The target is a bacterial FAD-binding PCMH-type domain-containing protein, possibly a single domain of it. Its site combines a helical face of aromatic and charged side chains with a neighbouring strand and nearby loops.

Target sequence: MLQEFNYLAPKSKNELYTLLKKHAGKSRILAGGTDILVELHNHWIAPANLIDIKKIKELQGITFNDSEGLSIGATTVCIDLINDKNVKQYYPLLADAAGRIGSPQLRNRATIAGNLCTASPCADMGCSLLALGASVELGSADGVRVIPLKDFFTGPKKTQIKPHEVLQRIIVPAEMAGAKYGMRKLKRIKGHDIALVSVAMARTKSVMRAGIGSCAPTPVVTGDLSPKATVATVISAVEKVVSPIDDVRASREYRLFMTRDFVEKIYPELF

Starting minibinder, 68 residues: GEEEKKALAYVKELLLDDIRQFSDDGMSKDRIDQAINIFIKDWAKQYNFSPESVAFLKEVKKIGIKNV

This is the structural model for those sequences.
């Protein structure tokens, strides 16, 4: 049985910012509801207010142009990303990554922004967006700040979002449009279907990056590598940013072996 | 003991699932063998498996790789 809370559904960004400022520390954002409703049901959280952002037109939609790149509004669900023609044409890595999240029913409700805000080490969207050099836009009554996604994650299930802020869109650079890409993941089918290792890579004429999930406390990414970097150079760069653990699902050594294998398999797909 | 047998059954399932995933991803049988050798070493250490249990998992590996 859910505990009592106020349900609030602002219709504009300004109305949202006023509510977030008023109820800072006592509210939670409701978008797709796929994580927060489970937390409420299990009594892991008891916020006084749920603030539903789905009616705010300013947070909706996917746009693309050659100067700004791709903009993904906070209320964008996985299925919208998968079906968007510009995503499929210019950023197909994101459509593929979103298509691997959960089930069809989950993909109809789970938002991309919500996936990032959960900040799970194994989130597939995190490593894919990191490989594409994405940023997040955080809005509040005090203004707007844009930060690189690599700086957004601060620890397991922890981000830079302040209590009065909302992640209002995700920005993918125009210069990454048309990037060659590949991705691989190792998962266990029994139980939770959680990724043990995820690797996503993207390459343009100017840059190559690898984003890695489940091999550090947060999703991580290499620095910008030469698009001519050898596979050995890429593996070395990946090894500098990962810090895999031994746990009941897989050892550090096993995770490192699979990470190297995935980089080797993805690498030729980037040319 | 009984705890070891439960752990061994669980580990066997994971081992076969990993082999299937690696084969579906196009990993060569030699690379699958290498990956699963690491797998067996790690789980044997974690559960302190007997030599007999390790030999069993190595046989499961051989059959699993042959069947993909």
């Amino acid at each position: 049985m859910l505990q009592e809370f106020n349900y609030l559904a602002p219709k504009s960004k300004n109305e949202l910012y006023t509510l977030l400022k008023k109820h800072a520390g006592k509210s939670r954002i409701l978008a797709g509801g796929t994580d927060i409703l489970v937390e409420l049901h299990n009594h892991w959280i008891a916020p006084a207010n749920l603030i539903d952002i789905k009616k705010i037109k300013e947070l909706q939609g996917i746009t693309f142009n050659d100067s700004e790149g791709l903009s993904i509004g906070a209320t964008t669900v996985c299925i919208d990303l998968i079906n968007d023609k510009n995503v499929k044409q210019y950023y197909p890595l994101l459509a593929d990554a979103a298509g691997r999240i959960g089930s069809p029913q989950l993909r109809n409700r789970a938002t991309i922004a919500g996936n990032l805000c959960t900040a799970s080490p194994c989130a597939d969207m995190g490593c894919s967006l990191l490989a594409l050099g994405a940023s997040v836009e955080l809005g509040s009554a005090d203004g707007v700040r844009v930060i690189p996604l690599k700086d957004f994650f601060t620890g397991p299930k922890k981000t830079q979002i302040k209590p009065h802020e909302v992640l209002q869109r995700i920005i993918v650079p125009a210069e990454m449009a048309g990037a060659k890409y590949g991705m691989r993941k190792l998962k266990r089918i029994k139980g939770h279907d959680i990724a043990l290792v995820s690797v996503a890579m993207a390459r343009t004429k100017s840059v190559m990056r690898a984003g890695i999930g489940s091999c550090a406390p947060t999703p991580v990414v290499t620095g910008d590598l030469s698009p001519k970097a050898t596979v050995a150079t890429v593996i070395s760069a990946v090894e500098k940013v990962v810090s895999p653990i031994d746990d009941v699902r897989a050892s550090r050594e096993y995770r490192l072996f699979m990470t190297r294998d995935f980089v080797e398999k993805i690498y030729p797909e980037l040319f | 003991g009984e705890e070891e047998k439960k752990a061994l059954a669980y580990v066997k399932e994971l081992l076969l699932d990993d082999i299937r995933q690696f084969s579906d991803d196009g990993m060569s049988k030699d690379r699958i063998d290498q990956a699963i050798n690491i797998f067996i070493k790690d789980w044997a250490k974690q559960y302190n498996f007997s030599p007999e249990s390790v030999a069993f998992l190595k046989e499961v590996k051989k059959i699993g790789i042959k069947n993909v």

The binder's first helix lies along the target strand from R184 to R188, and its second helix covers target E253, Y254 and F257. A short loop joins the two. All structures and binding outcomes here come from computation, and none has been measured. Each design is made from the best one so far, the working design, and compared with it. Mutations always refer to the binder.

The first design is D25N/K41R/Q46R. D25 forms a salt bridge with target R184 but sits near the like charge of target D261, K41 pairs with target E253, and Q46 grazes a target loop. Computed binding goes up, and all three mutations are kept. N25 rests against target R184 and F262, R41 holds the same salt bridge, and R46 hydrogen-bonds to the backbone of target D247. Relief of charge repulsion may help, though no mutation is tested alone.

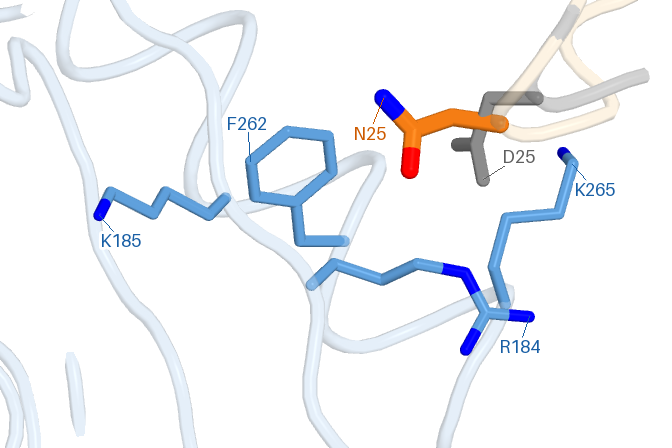
D25N beside target R184, K185, F262 and K265, with the old side chain gray, the new one orange and target residues blue. In every panel, a dashed line is a polar contact in that particular model; the discussion ignores those that don't recur across predictions.

N25L/I38K changes N25, which touches target R184 and F262, and I38, which lies against target E253, Y254 and F257. This design is predicted to bind far more weakly. It has no reliable modelled placement, so new contacts cannot be read. Burying a lysine against aromatic rings is a plausible cost, as is losing the polar amide at 25.

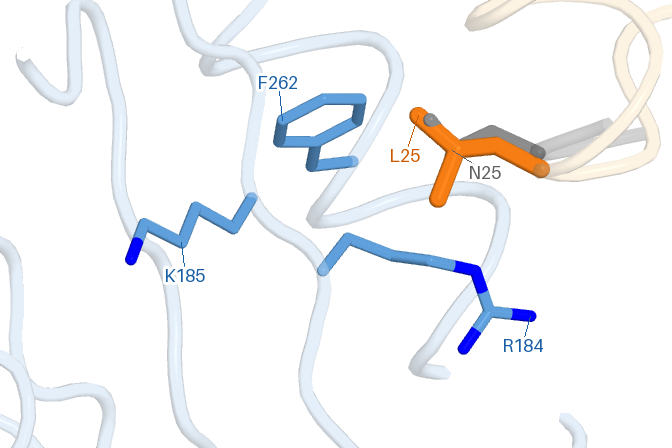
N25L with target R184, K185 and F262.

R31K/W43F alters the second helix. R31 lies on target F257 and pairs with target D261 and E264, while W43 only brushes target R188, V248 and R249. The result is predicted to bind more tightly and becomes the working design. K31 and F43 make essentially the same contacts as their predecessors, so the contacts do not explain the gain.

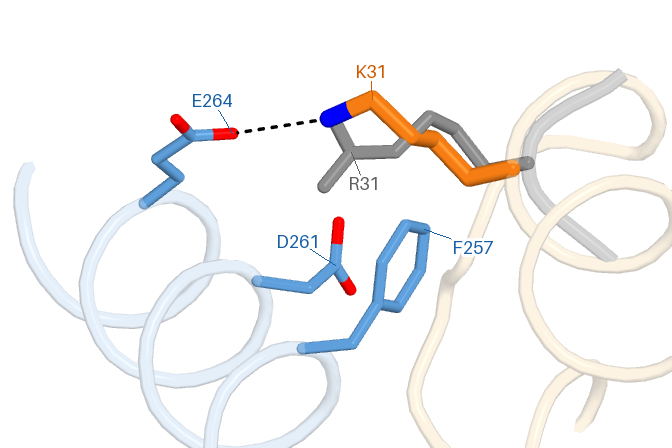
R31K with target F257, D261 and E264.

In M27I/F39Q/R41F, the residues replaced are the loop methionine against target D261, the phenylalanine on target Y254 and the arginine paired with target E253. Computed binding drops sharply. I27 reaches target D261, F262 and K265, and Q39 still meets target Y254, but F41 finds no lasting partner. The lost salt bridge and a polar group in an aromatic contact are both possible causes.

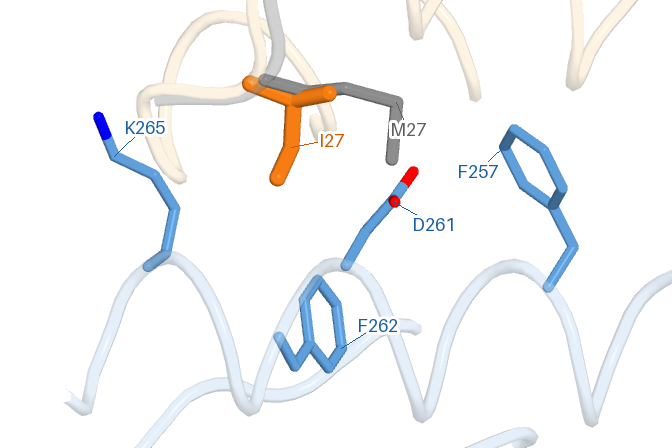
M27I with target F257, D261, F262 and K265.

N25D/I36L/R41K restores two starting residues and changes I36, which hardly reaches target Y254. In the working design, N25 hydrogen-bonds with target R184 and the K185 backbone, and R41 pairs with target E253. Computed binding goes down. L36 and K41 behave much as before, while D25 regains its salt bridge to target R184 and its closeness to target D261. That repulsion may outweigh the bridge, although the mutations are not separated.

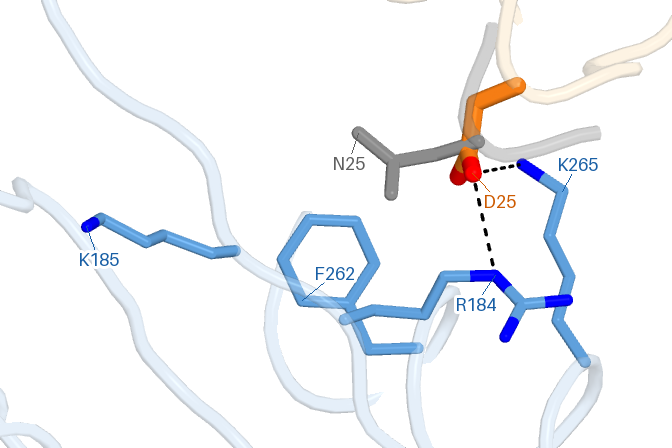
N25D with target R184, K185, F262 and K265.

Q34M replaces a second-helix glutamine that rests on target F257. The design is predicted to bind more weakly. M34 rests on the same ring, but binder N25 loses its backbone hydrogen bond to target R184, and binder K31 comes near the like charge of target K265. The cost may come from these shifts elsewhere in the interface.

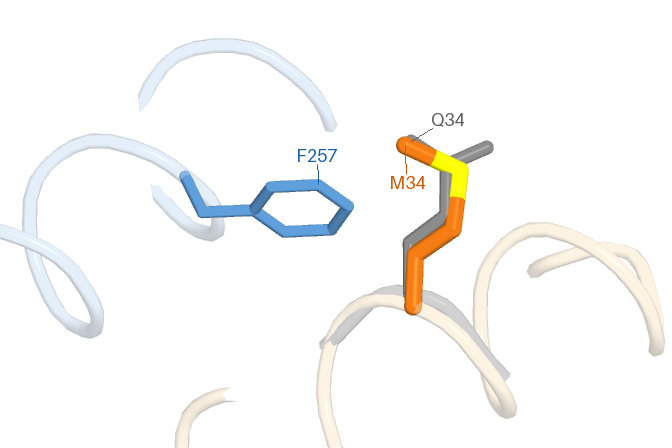
Q34M with target F257.

K31L puts leucine in place of the lysine that lies across target F257 and pairs with target D261 and E264. Computed binding falls a long way. L31 makes only glancing contact with the target. The position appears to need a long, positive side chain that can cover the ring and end near the acidic patch.

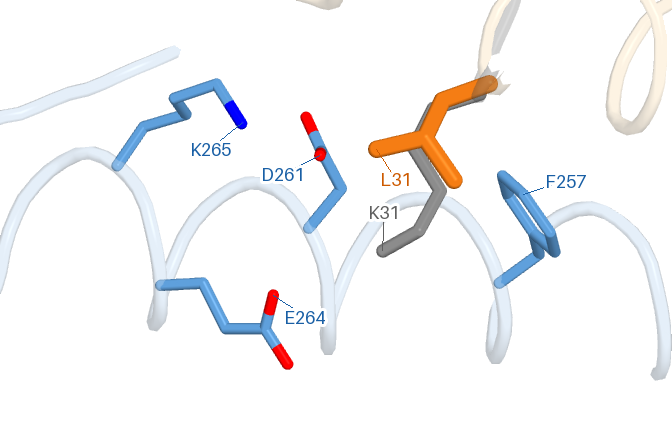
K31L with target F257, D261, E264 and K265.

Q21M/R41Y changes one residue in each helix. Q21 touches target L186 and K187 and hydrogen-bonds to the latter's backbone, while R41 pairs with target E253. Predicted binding is much weaker. M21 lies against target L186 and R188 without that hydrogen bond, Y41 has no stable contact, and binder N25 loses its hold on target R184 and F262. Either lost polar anchor could account for the drop.

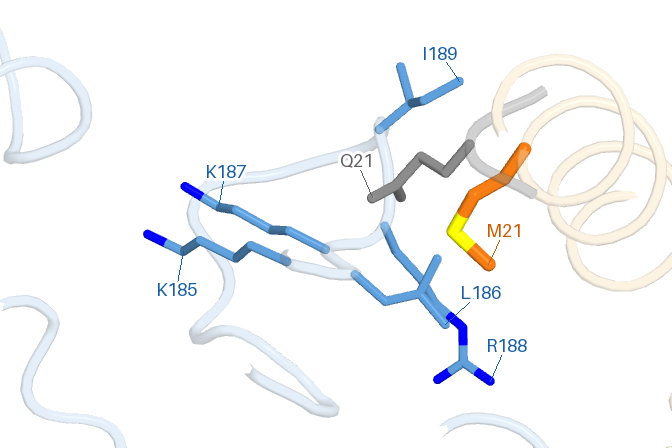
Q21M with the target strand from K185 to I189.

L14E/G26D/M27L involves L14 and G26, which skim target R188 and K265 respectively, and M27, which leans on target D261. Computed binding goes down steeply. Yet E14 gains a salt bridge to target R188, D26 gains one to target R184, and L27 meets target M258, D261 and F262. D26 also approaches the like charge of target E269, and binder K31 leaves target F257. These changes, or the loss of a flexible loop glycine, may outweigh the new pairs.

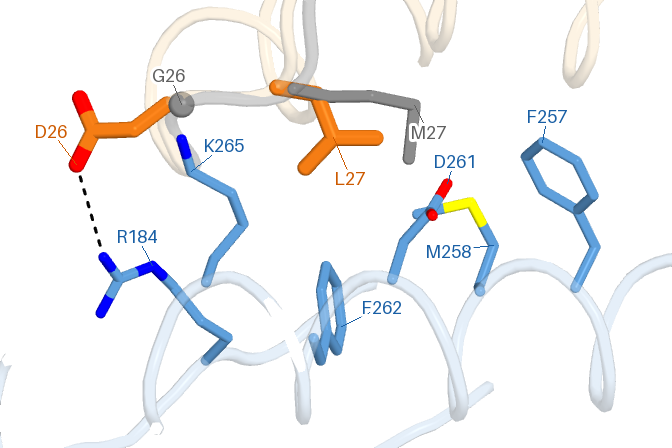
M27L and G26D with target R184, M258, D261, F262 and K265.

F22M exchanges a first-helix ring that sits against target L186, Y254 and M258. This design is predicted to bind more tightly, and the mutation joins the working design. M22 keeps target Y254 and M258 but gives up L186, and binder K31 loses its salt bridge to target D261. Nothing gained in the contacts explains the result, though a flexible chain may fit this hydrophobic patch more easily than a rigid ring.

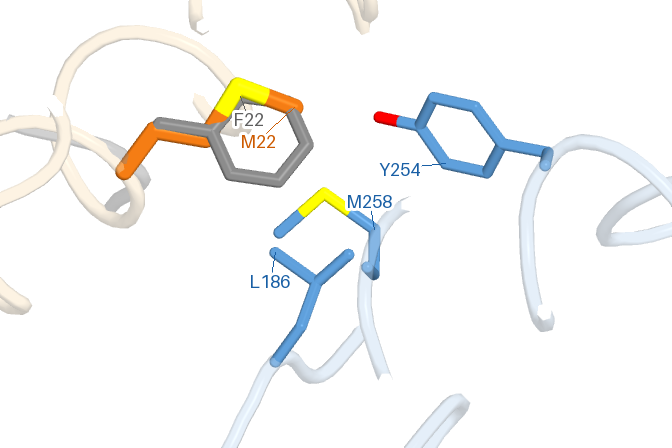
F22M with target L186, Y254 and M258.

S28W enlarges a loop serine that scarcely meets target K265. Computed binding is about the same, and the working design keeps serine. W28 is just as peripheral, which probably explains why its bulk adds nothing. Binder K31 slips off target F257 without an evident net cost.

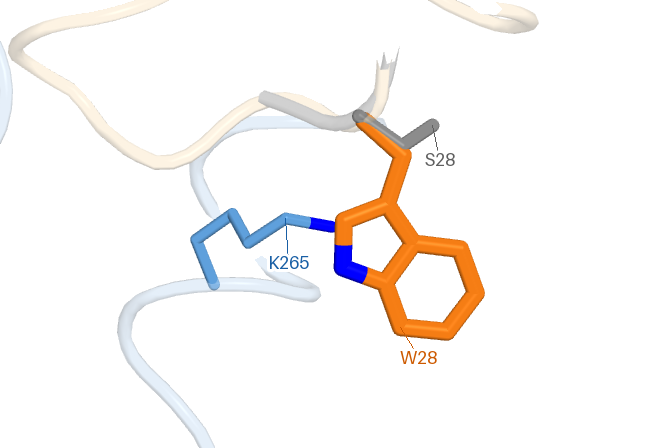
S28W with target K265.

F43H changes a residue in light contact with target R188, V248 and R249. Predicted binding holds level, and F43 stays. H43 only grazes target R188, suggesting that neither ring does much directly at the interface.

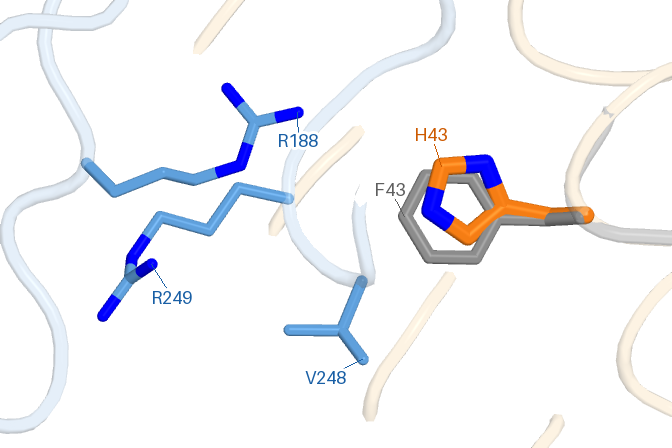
F43H with target R188, V248 and R249.

F39M replaces the second-helix ring that lies on target Y254. Computed binding shows little change, so the mutation is not carried forward. M39 keeps that contact, and binder L14 settles against target R188. A hydrophobic chain seems able to stand in for the aromatic ring here.

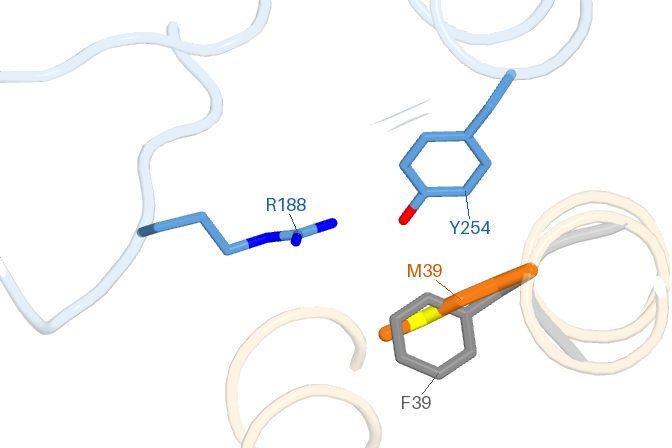
F39M with target R188 and Y254.

A35M lengthens an alanine that faces target F257 from the second helix. The design is predicted to bind far more weakly. M35 touches target Y254, F257 and M258, and binder K31 regains its salt bridge to target D261, so the contacts alone would suggest a gain. The likely explanation is crowding: alanine may let the helices sit closer than methionine allows.

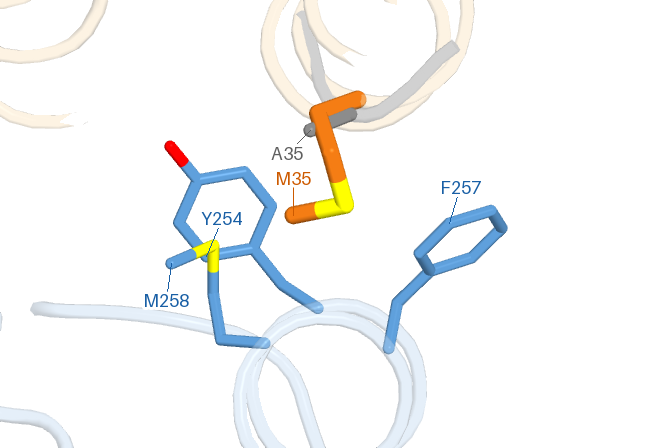
A35M with target Y254, F257 and M258.

D30E/R46L changes D30, which has no lasting target contact, and R46, which now rests on target V248. Predicted binding is essentially unchanged, and neither mutation is kept. E30 also lacks a partner, and L46 still meets target V248, so this contact does not appear to require a charge.

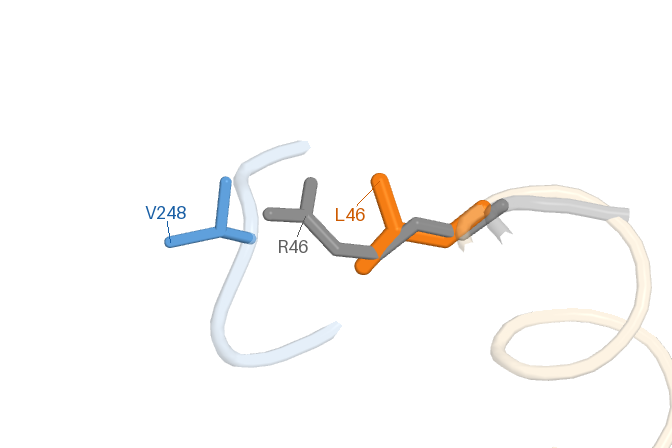
R46L with target V248.

Y10E/M27Y/F39V replaces Y10, which makes no steady contact, M27, which lies against target M258 and D261, and F39, which lies on target Y254. Computed binding goes down by a large margin, and the binder can no longer be placed with confidence. A bulky ring in the loop or a short, branched valine in the helix could disturb the fit, but the cause cannot be assigned.

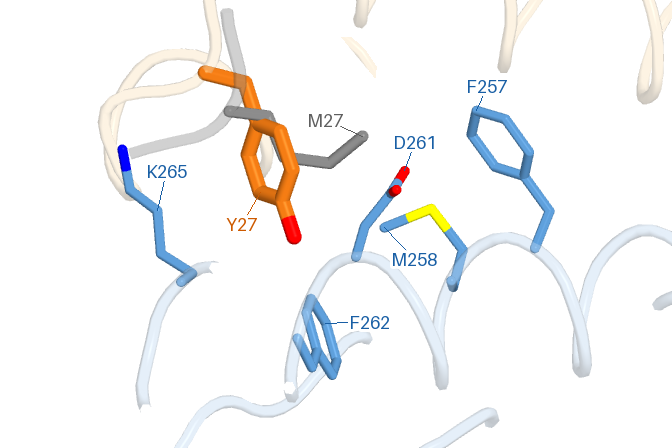
M27Y with target F257, M258, D261, F262 and K265.

N25S/K31R changes N25, hydrogen-bonded to target R184 and K185, and K31, which at this stage simply lies on target F257. Computed binding stays about level, and the working design is retained. S25 keeps only the backbone hydrogen bond to target R184, while R31 adds salt bridges to target D261 and E264. Both mutations may be neutral, or a loss and a gain may cancel.

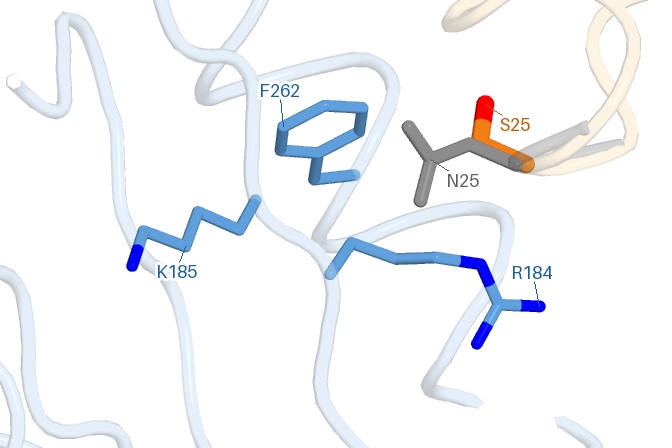
N25S with target R184, K185 and F262.

I36S/D42E alters I36, at the fringe of target Y254, and D42, which hydrogen-bonds to target S251. The design is predicted to bind about as tightly and is not adopted. S36 has no stable contact, and E42 touches target S251 without the hydrogen bond, close to the like charge of target E253. That bond therefore seems dispensable.

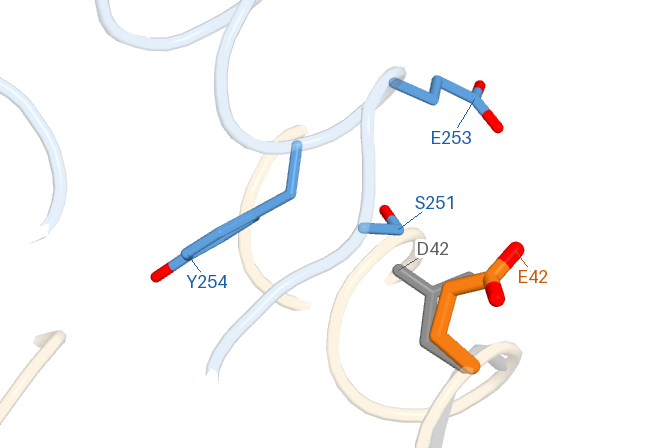
D42E with target S251, E253 and Y254.

The best design overall is the one reached with F22M, carrying F22M/D25N/R31K/K41R/W43F/Q46R. It is predicted to bind far more tightly than the start, and its interface is modelled with confidence.

Final sequence: GEEEKKALAYVKELLLDDIRQMSDNGMSKDKIDQAINIFIRDFAKRYNFSPESVAFLKEVKKIGIKNV

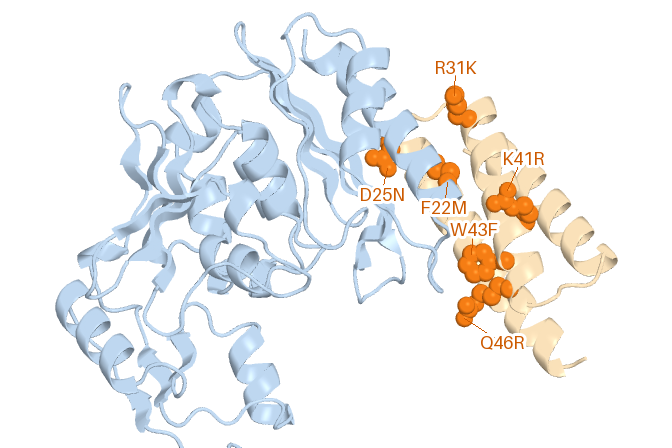
The whole final complex, with the target pale blue, the binder pale orange and side chains that differ from the start as orange spheres.

The predictions favor a close hydrophobic fit over target Y254, F257 and M258, supplied by binder M22, A35, I38 and F39, with Q34 and M27 alongside. Methionine is preferred to phenylalanine at 22, either serves at 39, and 35 does best kept small.

Around that core, they favor neutral hydrogen-bonding side chains at binder 21 and 25 along the target strand, lysine or arginine at 31 near target D261 and E264, and a positive residue at 41 opposite target E253. The evidence for 21, 25 and 41 comes only from combined mutations. Binder D18 links target R188 and Y254 but is never varied, while positions 28, 30, 36, 42, 43 and 46 tolerate some change.

The clearest things to avoid are bulk at 35, leucine in place of the positive residue at 31, and methionine at 34. Every design that replaces M27 or puts an aromatic residue at 41 is also predicted to bind far more weakly, though always alongside other mutations. Extra contacts or salt bridges alone do not reliably raise computed binding at this site.